Client: The target is a nuclear transport factor 2 family protein from Gammaproteobacteria. What is its binding site like?

Consultant: It combines aromatic and aliphatic side chains on strands and helices with loops rich in proline and charged residues. All structures and binding effects here are computed estimates, untested by experiment.

Client: Here is the target: MMPAIVLATTLAWLAPAVADDVPNDVPATPSAEAIVDLLEDFLANVDEAATHDRFWAEDLVYTSSDGTRRGKAEIMAGFDEPAADEPGPEVTYSGRDIRIREYGNTATVAFRLVANVAARGDAPARELAYFNTGTFVQRDGQWQVVAWQATRIPGSD

And the starting minibinder, 78 residues long: MSEDEEKIDRAIESLYRWFKRNFGYMLGLSEERFFEVMEMAQDGKSVEEISEEFNLSPDEVEFLIALFENALEMRKKS

Predicted complex (target, then binder):
């Protein structure tokens, strides 16, 4: 009995659906719940200096999608600069496909960061998305990020 | 430097301050690369040329170009 037809159908089904429909993989633990709450609060309040001060550890290594590295001090310095003369478009952030793994006082968090950019003038609304991986450490009862990597999602052309 | 060039430079500088606060620590684009992208856009380079030069997705490049063009239109009208 030769199942060749079934194999071809299975491959076509898997390719288009996996990236958008992956469920969260978050342990039902107090630590994982605290980390999700922290991440969601960060994404909702990214324009506030206090949000960044709470989220990033003093020993943070942040690697951006273009390969540039920054520490917490460099991130915080951006909030000391004057605001732009004119506001940009509205942007809302969310995290999807959240996966958490715990290792005592350390956890890794992987998720799809989604930035929804509102239409403005002749520019249409658009979505930008990145795979993000972070390492969280609990110190003095609080979780903070010590390592962060943003990576472009393949095939988003 | 001409008045037009000064106006364009101020527009890019202002746009970078907005980008840094709203995108620079989340979406990741260094100050140097941001300004270089805007310079290539001013020179009329295509989305594909800019995407390949800076290893940015076409969607990222289109977003950055749209920000730049909108900022220039607003300043020309003011």
């Amino acid at each position: 009995m030769m199942p060749a037809i079934v194999l071809a159908t299975t491959l076509a089904w898997l390719a288009p659906a996996v990236a958008d429909d992956v469920p969260n993989d978050v342990p039902a633990t107090p630590s994982a719940e605290a980390i999700v709450d922290l991440l969601e609060d960060f994404l909702a309040n990214v324009d506030e200096a206090a949000t960044h001060d709470r989220f990033w550890a003093e020993d943070l290594v942040y690697t951006s999608s273009d390969g540039t590295r920054r520490g917490k001090a460099e991130i915080m310095a951006g909030f000391d600069e004057p605001a732009a003369d004119e506001p940009g478009p509205e942007v809302t952030y969310s995290g999807r496909d959240i996966r958490i793994r715990e290792y005592g006082n350390t956890a890794t968090v992987a998720f799809r960061l989604v930035a929804n950019v509102a239409a403005r003038g002749d520019a249409p609304a658009r979505e930008l998305a990145y795979f993000n991986t972070g390492t969280f450490v609990q110190r003095d009862g609080q979780w903070q990020v010590v390592a962060w990597q943003a990576t472009r999602i393949p095939g988003s052309d | 430097m001409s008045e037009d060039e000064e106006k364009i430079d101020r527009a890019i500088e202002s746009l970078y301050r907005w980008f840094k606060r709203n995108f620079g620590y989340m979406l990741g684009l260094s100050e140097e690369r941001f300004f270089e992208v805007m310079e290539m856009a001013q020179d009329g380079k295509s989305v594909e040329e800019i995407s390949e030069e800076f290893n940015l997705s076409p969607d990222e490049v289109e977003f950055l170009i749209a920000l730049f063009e909108n900022a220039l239109e607003m300043r020309k009208k003011s």

The first step is Glu60→Met. In binder helix 4, the glutamate hydrogen-bonds to target Tyr130 and forms a salt bridge with Arg152. What happens?

Consultant: The design is predicted to bind more weakly. Methionine rests against target Leu128 and Tyr130, but that nonpolar contact apparently cannot make up for the lost hydrogen bond and charge pair.

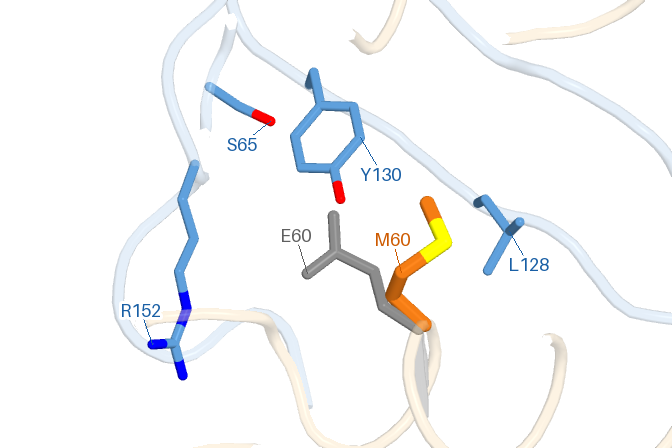
Glu60→Met, with the old side chain gray, the new one orange, and target Ser65, Leu128, Tyr130 and Arg152 blue. Here and below, any dashes link polar atoms that lie close in one sampled model; the description keeps to bonds found in a majority of the models.

Client: What about Leu67→Arg? This helix 4 leucine lies against target Pro89.

Consultant: Predicted affinity is lower than for the start. Arginine still reaches Pro89, and binder Asp59 gains a salt bridge to target Arg126, but helix 1 loses contacts with target Pro82 and Asp85. A charged group probably suits the proline ring less well than leucine does.

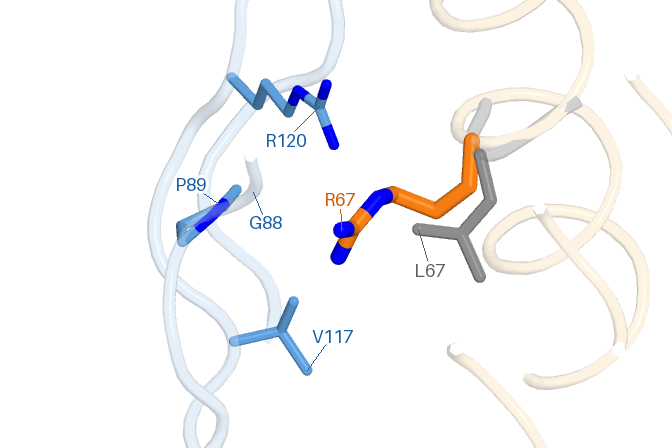
Leu67→Arg beside target Pro89, Val117 and Arg120.

Client: In the same helix, Phe63 sits against target Val117, Arg126 and Leu128. How does Phe63→Arg fare?

Consultant: It is predicted to bind far more weakly, and no reliable bound arrangement emerges. The likely cause is trading a ring for a positive charge beside nonpolar side chains and a target arginine.

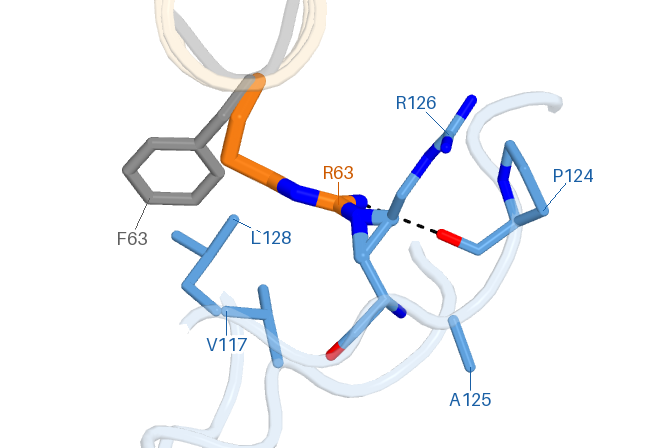
Phe63→Arg with target Val117, Arg126 and Leu128.

Client: And Phe63→Asn, against that same patch?

Consultant: Again predicted affinity is far lower, and the binder's placement is uncertain. Asparagine is neutral, so charge alone cannot explain both results. Losing the large hydrophobic ring plausibly does.

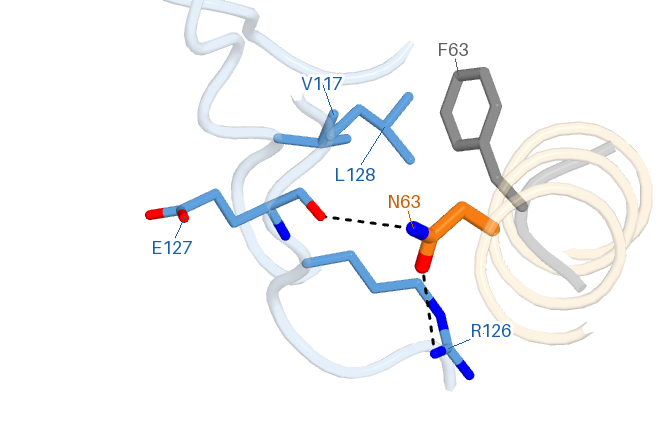
Phe63→Asn with target Val117, Arg126, Glu127 and Leu128.

Client: Arg33→Leu changes a helix 2 residue with no lasting target contact. Does it matter?

Consultant: This variant is predicted to bind more weakly than the start. Leucine makes no stable contact either, while binder Ser14 and Arg17 lose hydrogen bonds to the backbone of target Asp85 and Pro82. The effect may be indirect; local contacts don't explain it.

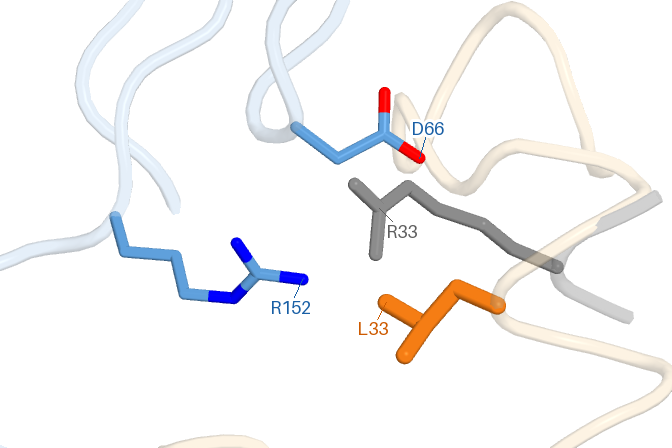
Arg33→Leu, shown with target Asp66 and Arg152.

Client: Next is Gly24→Gln in helix 1, where the glycine backbone hydrogen-bonds to target Arg70.

Consultant: Predicted affinity is about the same. The backbone bonds to target Tyr62 instead, and binder Tyr25 gains a hydrogen bond to target His52. This looks like an even exchange.

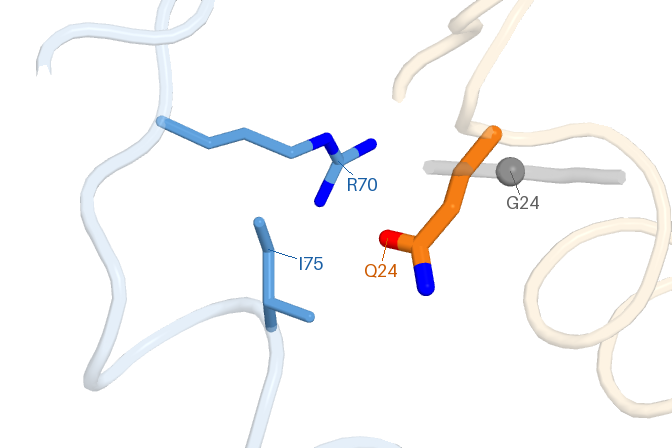
Gly24→Gln near target Arg70 and Ile75.

Client: Binder Asn55, in a loop, hydrogen-bonds through its backbone to target Arg152. What does Asn55→Tyr do?

Consultant: It leaves predicted binding essentially unchanged. Tyrosine keeps the bond, presumably because a backbone interaction asks little of the side chain.

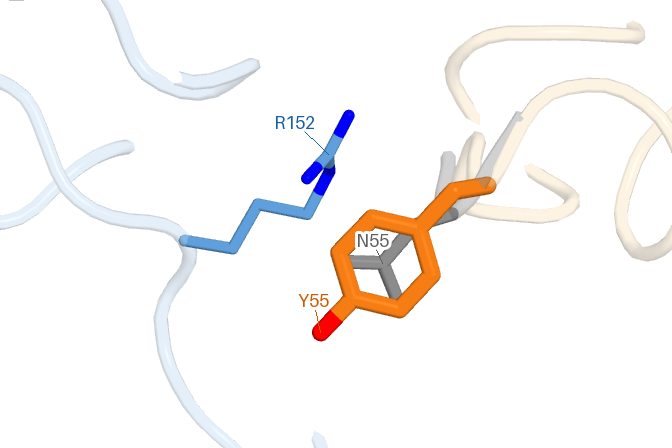
Asn55→Tyr beside target Arg152.

Client: How about Pro58→Arg? That helix 4 proline touches target Asp157.

Consultant: There is little difference in predicted affinity. Arginine touches Asp157 without forming a salt bridge, and binder Glu60 loses its packing against target Arg152. Merely bringing opposite charges near each other seems insufficient.

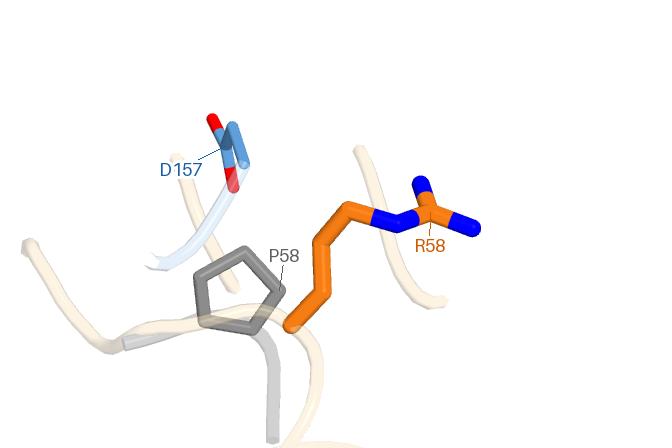
Pro58→Arg beside target Asp157.

Client: Further along helix 4, Asn70 leans on target Arg120. What follows from Asn70→Ser?

Consultant: Predicted affinity holds level. Serine still meets Arg120, so a smaller polar residue appears adequate. Backbone hydrogen bonds arise from binder Met26 to target Ser65 and from binder Gly28 to target Thr68, without evident benefit.

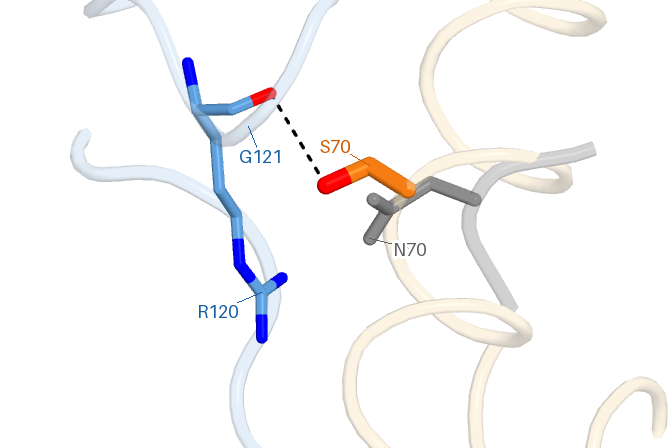
Asn70→Ser with target Arg120 and Gly121.

Client: Ser14 in helix 1 touches target Asp85 and hydrogen-bonds to its backbone. What of Ser14→Glu?

Consultant: The design is predicted to bind about as tightly as the start. Glutamate bonds to the backbone of target Glu86 but puts a like charge near Asp85, which loses its salt bridges to binder Arg17 and Arg75. Gains and losses may cancel.

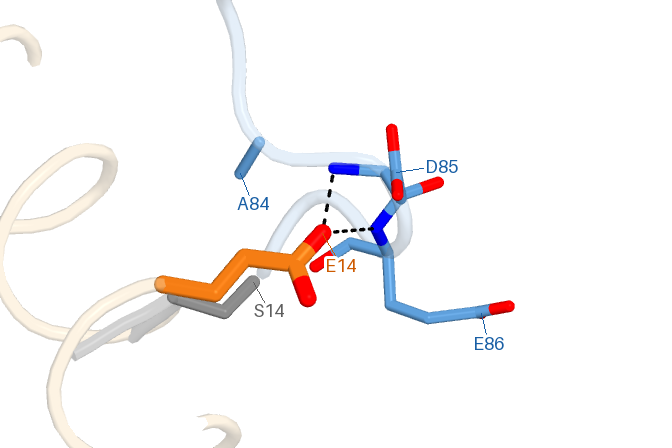
Ser14→Glu with target Ala84, Asp85 and Glu86.

Client: Glu62→Asp shortens a helix 4 side chain that forms a salt bridge with target Arg126. The result?

Consultant: Predicted affinity hardly moves. Aspartate only grazes Arg126, so either the bridge contributes little or backbone bonds gained at target Ser65 and Thr68 compensate.

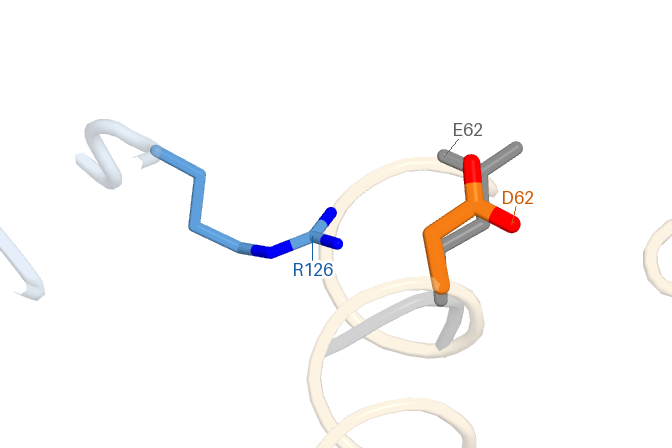
Glu62→Asp beside target Arg126.

Client: And Glu62→Arg, reversing the binder's charge in that pair?

Consultant: That too is neutral for predicted binding. Arginine scarcely reaches target Arg126, and the backbone bond to target Ser65 appears again. Together, the replacements suggest this salt bridge is dispensable.

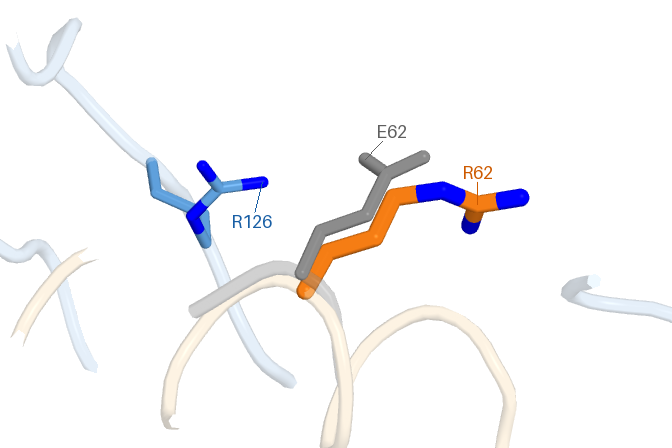
Glu62→Arg beside target Arg126.

Client: Asn55→Phe returns to the loop residue whose backbone bonds to target Arg152. How does it compare?

Consultant: Predicted affinity is similar, and the starting design remains the current lead. The backbone bond persists, as with tyrosine, and neither ring seems to find a surface to rest on.

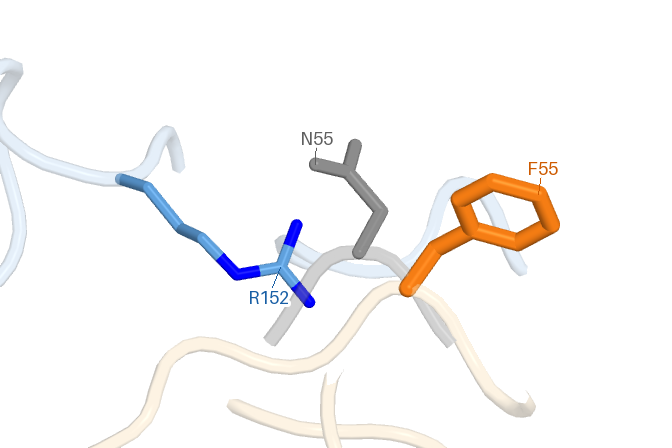
Asn55→Phe beside target Arg152.

Client: In helix 1, Tyr25 contacts target His52 and Ile75, and its backbone bonds to Tyr62. What does Tyr25→Trp do?

Consultant: The design is predicted to bind far more tightly and becomes the current lead. Tryptophan nestles among target Phe42, Val46, His52, Trp56, Tyr62, Tyr93 and Leu113, with backbone hydrogen bonds to Tyr62 and Arg70. The larger indole probably fills this mostly aromatic pocket more completely than tyrosine can.

Other helix 1 contacts shift too. Binder Lys20 meets target Gly78 and binder Arg21 engages target Asp47, while hydrogen bonds to the backbone of target Pro82 and Asp85 disappear.

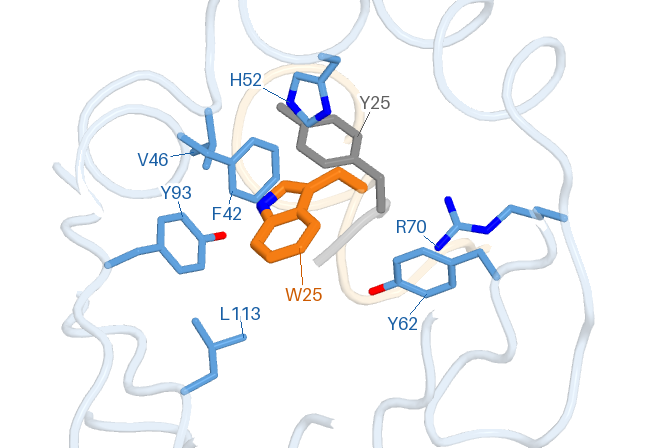
Tyr25→Trp with target Phe42, Val46, His52, Tyr62, Arg70, Tyr93 and Leu113.

Client: With Trp25 carried forward, the next step is Ala66→Val in helix 4. The alanine just brushes target Arg126.

Consultant: Predicted affinity roughly matches the current lead's, so alanine stays. Valine only skims target Ala123 and Arg126, and binder Glu73 loses its packing against target Asp122. The added bulk apparently buries little surface.

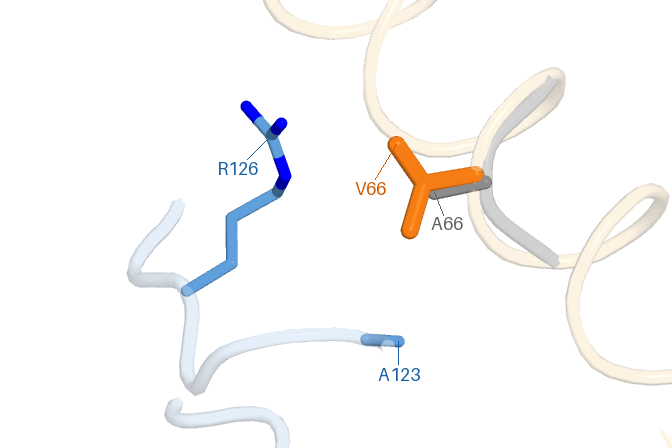
Ala66→Val near target Ala123 and Arg126.

Client: What about Gly28→Pro? This binder loop glycine makes only glancing contact with target Arg70.

Consultant: Predicted affinity is higher than the current lead's, and the replacement is kept. Proline settles against Arg70. Binder Leu15, Glu60 and Phe63 gain contacts with target Pro89, Leu128 and Ala115, respectively, though some others go, including that between binder Trp25 and target Leu113. Proline may both add contact surface and stiffen the loop in a suitable shape.

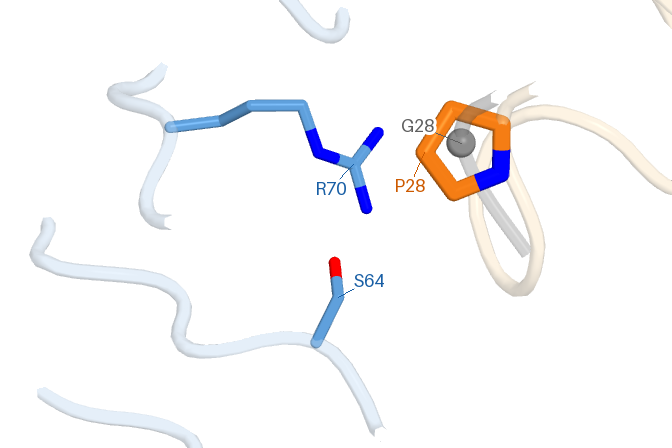
Gly28→Pro with target Ser64 and Arg70.

Client: Which design is best overall?

Consultant: The one carrying Tyr25→Trp and Gly28→Pro, which is predicted to bind far more tightly than the start, with a confidently modelled interface.

Its sequence is: MSEDEEKIDRAIESLYRWFKRNFGWMLPLSEERFFEVMEMAQDGKSVEEISEEFNLSPDEVEFLIALFENALEMRKKS

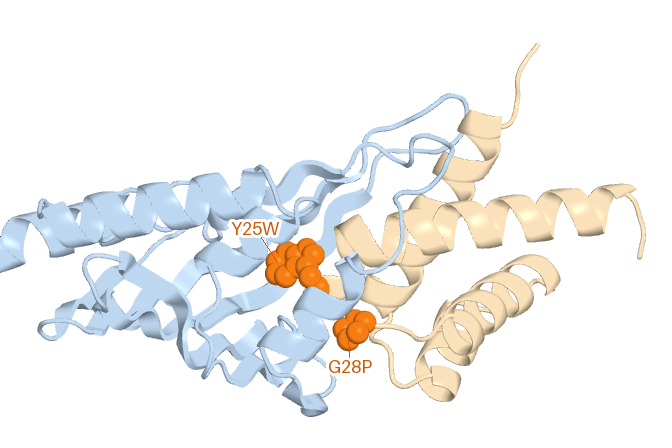
The final complex, with the target pale blue, the binder pale orange, and the side chains from Tyr25→Trp and Gly28→Pro as orange spheres.

Client: So what does this target want from a binder?

Consultant: The predictions favor large aromatic anchors: tryptophan at binder position 25, in the pocket around target Phe42, Trp56 and Tyr93, and phenylalanine at 63, against target Val117, Arg126 and Leu128. In support, they favor proline at 28 against target Arg70, leucine over arginine at 67 beside target Pro89, and glutamate over methionine at 60, pairing with target Tyr130 and Arg152. Binder Trp18, Phe23 and Met26 add hydrophobic contacts in the model, although no step tests them.

Binder positions 14, 24, 55, 58, 62, 66 and 70 tolerate the replacements tried, with no clear predicted gain. The predictions argue against removing Arg33 for leucine merely because it lacks a target contact, against giving up Glu60's polar interactions, and most strongly against putting a polar or charged side chain in place of Phe63.